# Designing a nanobody against an ArsR family regulator

The target is an ArsR family transcriptional regulator from Halococcus: MTAFSESVEQQRFDRLMSLSPSAKLVFVVLQNDHPLTTQEIHEETLLPPRTARYALNKLTDADIINKRVNPHEPRSQLYTPQPVAER

The starting nanobody, numbered sequentially along its chain: QVQLQESGGGLVQAGGSLRLSCAASGSVSSIQVMGWYRQAPGKLRELVAAILSDGGEYYADSVKGRFTISRDNAKNTVYLQMNSLKAEDTAVYYCNALAPLGPRLGDYWGQGTQVTVSS

Structure prediction before any mutation:
Amino acid sequence: MTAFSESVEQQRFDRLMSLSPSAKLVFVVLQNDHPLTTQEIHEETLLPPRTARYALNKLTDADIINKRVNPHEPRSQLYTPQPVAER
Amino acid sequence: QVQLQESGGGLVQAGGSLRLSCAASGSVSSIQVMGWYRQAPGKLRELVAAILSDGGEYYADSVKGRFTISRDNAKNTVYLQMNSLKAEDTAVYYCNALAPLGPRLGDYWGQGTQVTVSS
Repeated sequence: MTAFSESVEQQRFDRLMSLSPSAKLVFVVLQNDHPLTTQEIHEETLLPPRTARYALNKLTDADIINKRVNPHEPRSQLYTPQPVAER
Repeated sequence: QVQLQESGGGLVQAGGSLRLSCAASGSVSSIQVMGWYRQAPGKLRELVAAILSDGGEYYADSVKGRFTISRDNAKNTVYLQMNSLKAEDTAVYYCNALAPLGPRLGDYWGQGTQVTVSS
């Protein structure tokens, strides 16, 4: 392994590219507008709520986005993107 | 890179129909999502229809049942069939593609086509 073969951000990008088109759509919406709730993501992506939640779970499990409790509505989650590789 | 060219806009009476086309060129095999956004004067640009590379089609509630998105892979062209048009549909319609741009995932935009619905 070279000292600079892959960064954490490059690894995130690679994992993102292996996910579904719906997960990629959710991620780009979050890159452009964050933090967002699950409802806001459904509205901005047009994905059905179940599809949006599934995409959010896949992104969270792949360590591409962060999930935290919404302090104003604790039964709801807020999502933010983590950095992916950019030039 | 991906380049997008919209066509098919124009003036139409309420209740009428239009079909918008968006021809994609360049790195078209990499496109993950194609969609139509619209922007009316004084309003934010909004996504009205999307077609995903896995075949999923999704619509804003305001256009559901009236608009149909479709794709012709042989022509690398996405269409928006707009039926039962209303004055509220008046906007500039933009084609959008979500595709890789180097080591990132980015949005590509057409220049837009005007749709005007008269009563």

Nothing here has been measured: all structures and all effects on binding are model predictions.

## L52->M/L98->A

The binder's L52, in CDR2, rests against target P21 and S22, while its L98, in CDR3, meets target K24, L25 and V28. With both substituted, the design is predicted to bind far more weakly. The model cannot place it reliably, and either change could be responsible. The starting sequence remains the running best.

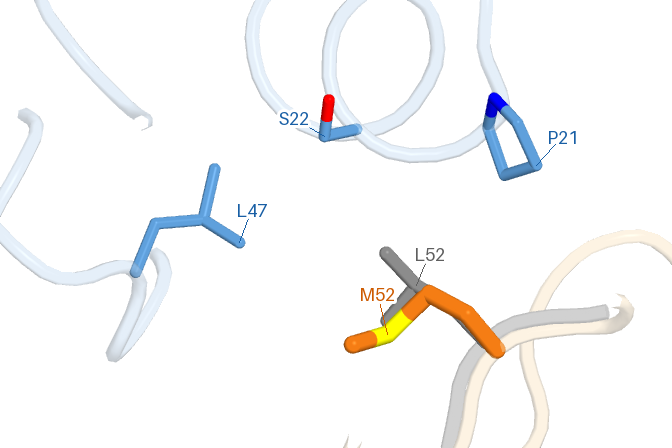
L52->M overlaid on the earlier pose near target P21, S22 and L47, with the old side chain gray, the new one orange and target residues blue. The close-ups each come from a single predicted structure, whose polar contacts are dashed; some don't hold up in repeat predictions, and the text doesn't count them.

## A50->V

In CDR2, A50 only grazes target L46. Valine comes out ahead in the prediction and joins the running best. It makes fuller contact with L46, suggesting that its extra methyl groups fill a small hydrophobic gap.

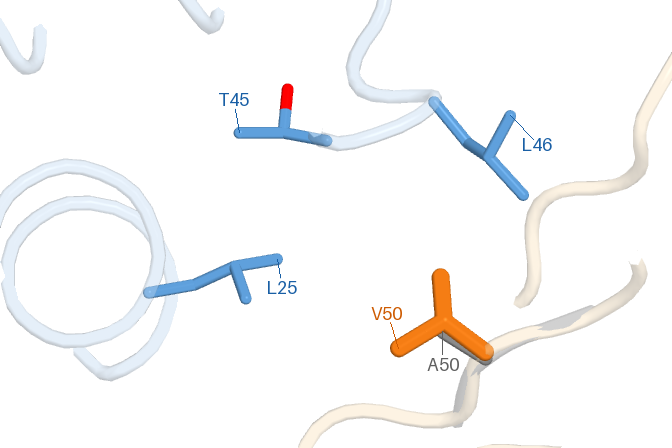
A50->V with target L25, T45 and L46.

## Y58->L

Y58, also in CDR2, lies along the target loop of L46, L47 and P48. The modelled interface deteriorates sharply with leucine, and the running best keeps its tyrosine. No dependable pose emerges; perhaps this version of the binder needs the broad ring to settle against the loop.

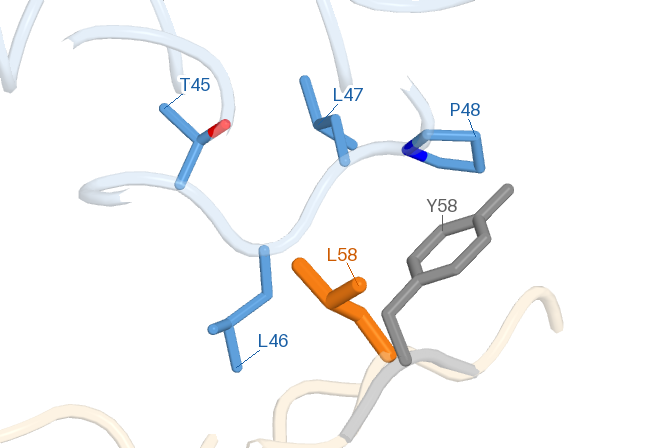
Y58->L overlaid on the earlier pose beside target T45, L46, L47 and P48.

## P100->A

P100 in CDR3 brushes target M17. Alanine leaves the prediction essentially unchanged and is not adopted. It touches M17 just as lightly, so the proline ring seems to contribute little here.

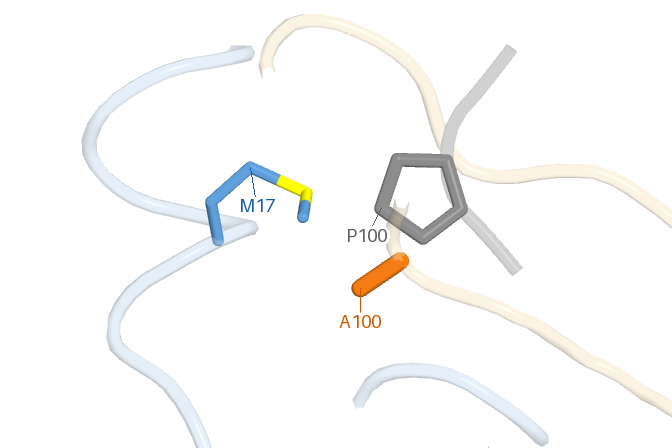
P100->A next to target M17.

## V50->Y

The binder's V50 sits against target L46. Tyrosine is predicted to impair binding severely, so valine stays. The model finds no convincing arrangement, plausibly because a gap that suits valine cannot hold an aromatic ring.

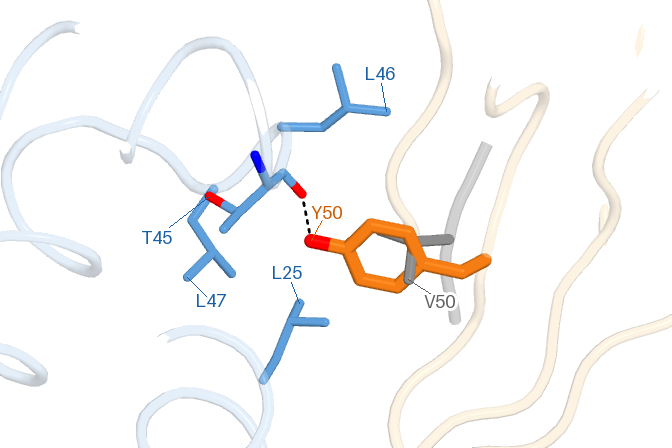
V50->Y among target L25, T45, L46 and L47.

## Q32->E

Q32 in CDR1 leans on target K24 and hydrogen-bonds to it. With glutamate, the design is predicted to bind more tightly and becomes the running best. The hydrogen bond gives way to a salt bridge, the likely source of the gain: glutamate has nearly the same shape but complements the lysine's positive charge. Binder P100 and D107 also gain contact with target M17 and V28, respectively.

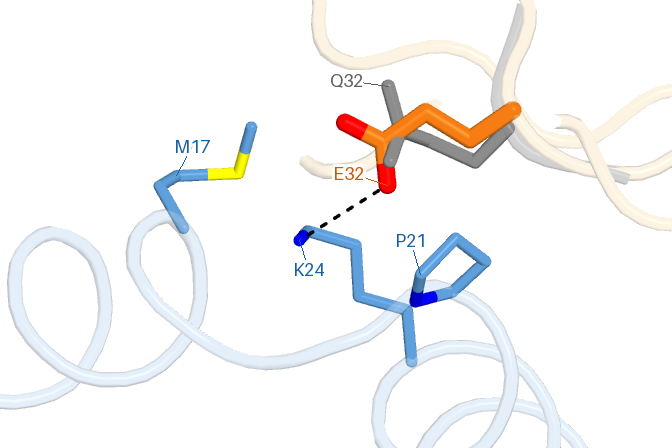
Q32->E with target M17, P21 and K24.

## E32->S/P103->V

E32 holds the salt bridge to target K24, and P103 in CDR3 contacts target R87. The pair of substitutions comes out behind in the prediction and is dropped. Valine still reaches R87, but serine only skims P21 and K24. The missing salt bridge is a reasonable suspect, though the two effects cannot be separated.

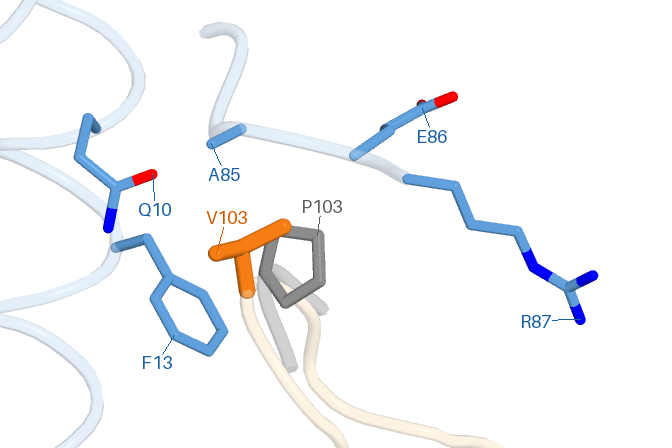
P103->V near target Q10, F13, A85, E86 and R87.

## E32->M

This design changes only E32, the partner of target K24. It is far inferior by the score, and glutamate is retained. Methionine still lies against the lysine but cannot form a salt bridge, and the binder's contacts from P100 and D107 disappear. Touching K24 is apparently no substitute for pairing with its charge.

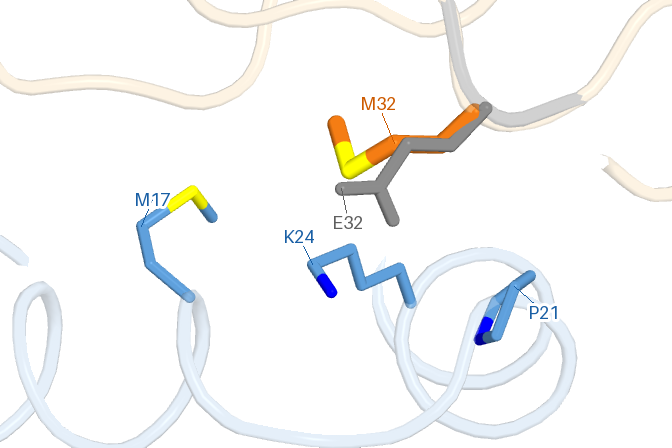
E32->M with target M17, P21 and K24.

## V50->A/Y58->N

In the running best, V50 lightly touches target L25, T45 and L46, while Y58 covers target L46, L47 and P48. The modelled interface deteriorates greatly, and neither substitution is kept. Alanine makes no consistent contact, and asparagine retains only L46. Together they remove nonpolar surface from a hydrophobic patch, which probably explains the loss.

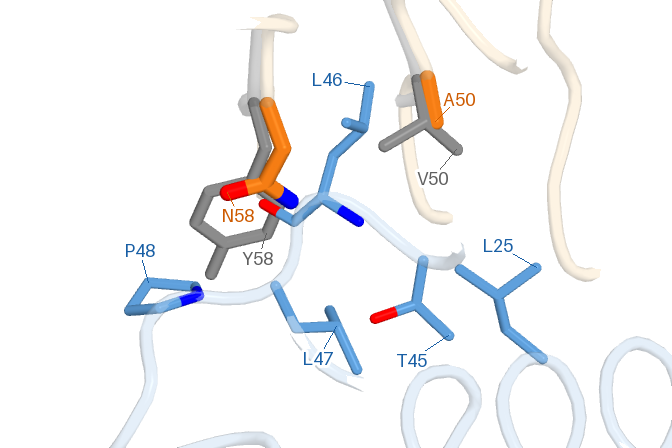
V50->A/Y58->N facing target L25, T45, L46, L47 and P48.

## L98->F

The binder's L98 nestles against L25 and V28 on a target helix. Phenylalanine is predicted to bind much more weakly, leaving the running best unchanged. The complex has no trustworthy pose. Since the earlier design containing alanine here also lacked one, this site may need something close to leucine's size and shape.

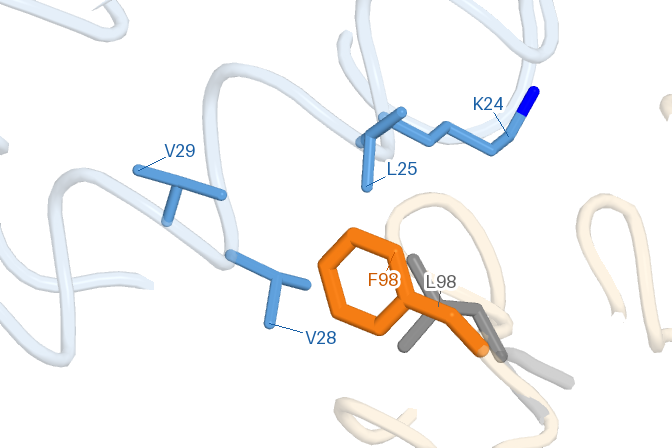
L98->F overlaid on the earlier pose near target K24, L25, V28 and V29.

## E32->M/L105->F

E32 pairs with target K24, and L105 in CDR3 contacts target L16, K24 and V28. This design falls far behind in the prediction and is set aside. Phenylalanine keeps the leucine's partners and adds M17, but the salt bridge is gone. E32->M was very costly alone, so the result says little about F105 except that it does not compensate.

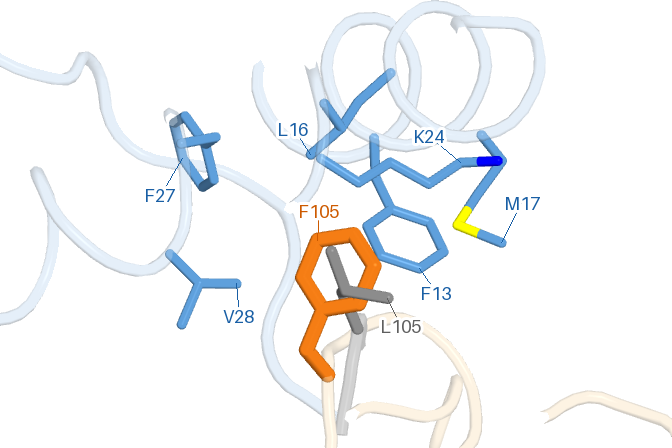
L105->F among target F13, L16, M17, K24, F27 and V28.

## L52->T

The binder's L52 spans target P21 and S22. Threonine is predicted to impair binding heavily and is not carried forward. It keeps P21 but loses S22, and binder D107 leaves target V28. A shorter, more polar side chain probably covers this end of the helix less well.

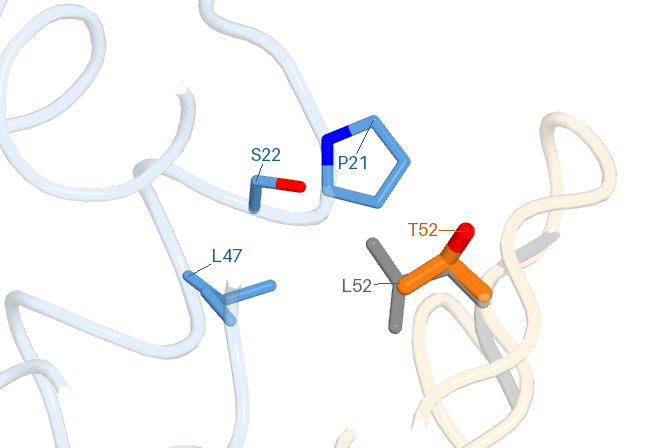
L52->T beside target P21, S22 and L47.

## D107->N

D107 in CDR3 rests on target V28. The modelled interface improves with asparagine, which enters the running best. It has only faint contact with target V28 and N32, so contacts alone do not explain the gain. A neutral amide may be easier than a charge to accommodate beside the nonpolar valine.

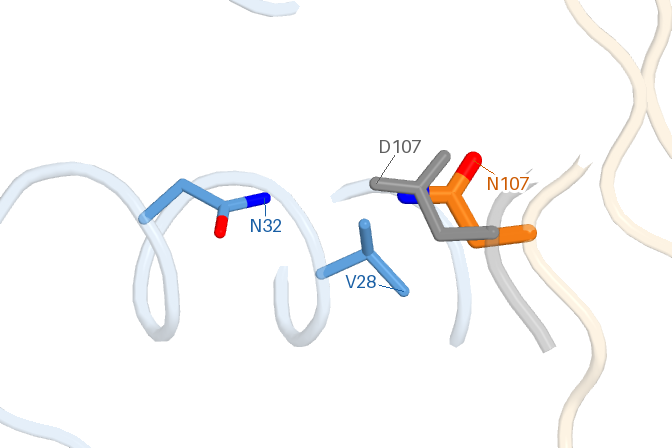
D107->N with target V28 and N32.

## P103->R

P103 lies against target R87, and their backbones share a hydrogen bond. Arginine scores about the same, so proline stays. Contact with R87 persists without that bond, suggesting that this position is fairly tolerant.

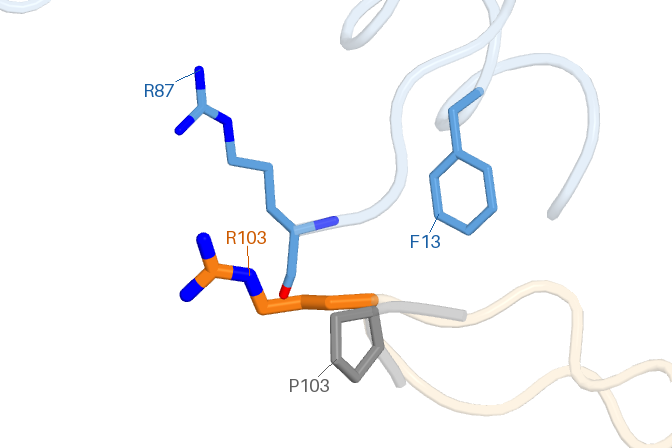
P103->R near target F13 and R87.

## V33->L

V33 in CDR1 touches target P21 and L25. Leucine proves far inferior by the score and is discarded. It retains only L25, while binder E32, V50 and L98 lose contact with target P21, L46 and L25, respectively. The longer side chain may be nudging its neighbours out of position.

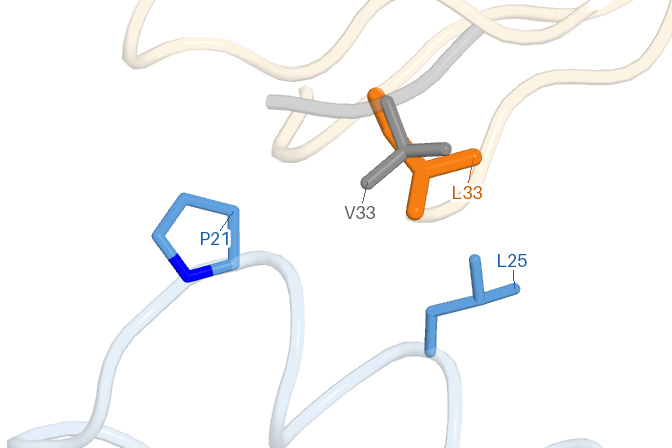
V33->L with target P21 and L25.

## Y58->L/P100->A

Y58 lines target L46, L47 and P48, and P100 now contacts target M17 and K24. With both substitutions, the design is predicted to bind more tightly and becomes the running best.

The binder shifts on the target. L58 keeps target L46 and L47, A100 meets F13, and binder V33 trades P21 for K24 and V28. Earlier, Y58->L alone was very damaging in the prediction and P100->A was neutral. The smaller residues may together permit the new pose, but E32 and N107 have also arrived since then, so the credit cannot be assigned.

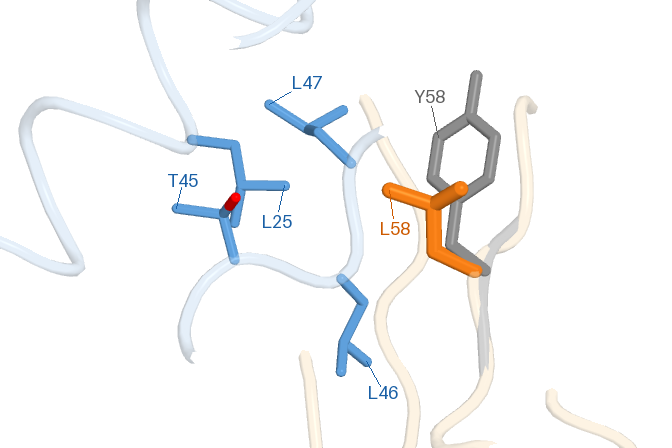
Y58->L near target L25, T45, L46 and L47, with the old binder overlaid on the new pose.

## E32->P/Y59->D

E32 touches target M17 and maintains its salt bridge to K24, while Y59 in CDR2 grazes target L46. The design comes out far behind in the prediction and is rejected. The model cannot settle on a pose. Proline removes the charge and constrains the backbone, and aspartate puts a charge near a hydrophobic residue; either could contribute.

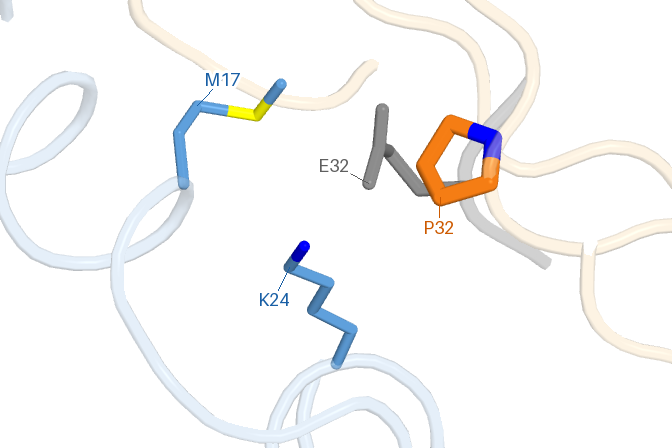
E32->P overlaid on the earlier pose near target M17 and K24.

## What this target wants

The best design overall carries Q32->E/A50->V/Y58->L/P100->A/D107->N. It has a confidently modelled interface and is predicted to bind far more tightly than the start.

Its sequence: QVQLQESGGGLVQAGGSLRLSCAASGSVSSIEVMGWYRQAPGKLRELVAVILSDGGELYADSVKGRFTISRDNAKNTVYLQMNSLKAEDTAVYYCNALAALGPRLGNYWGQGTQVTVSS

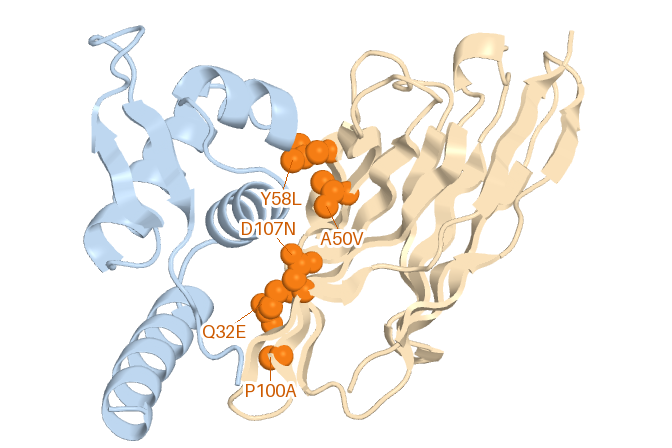
The final complex, with the target pale blue, the binder pale orange and side chains that differ from the start as orange spheres.

The predictions favor a negative charge at binder position 32, opposite target K24. Around it, they favor closely fitted aliphatic residues: V33, V50, L52 and L98 cover the target helix bearing P21, L25 and V28. The binder's L47, L58 and A60 meet the target's L46 region, although leucine at 58 is favored only in the later sequence, alongside A100.

Neutral asparagine is preferred to aspartate at binder position 107. In the final model it hydrogen-bonds to target Q31 and N32, and binder Y37, R45 and N96 also bond to N32. Binder A100 and L105 contact target F13, while position 103 appears more forgiving.

The predictions argue against removing the charge at 32, enlarging V33, placing aromatic rings at 50 or 98, or shortening L52 to threonine.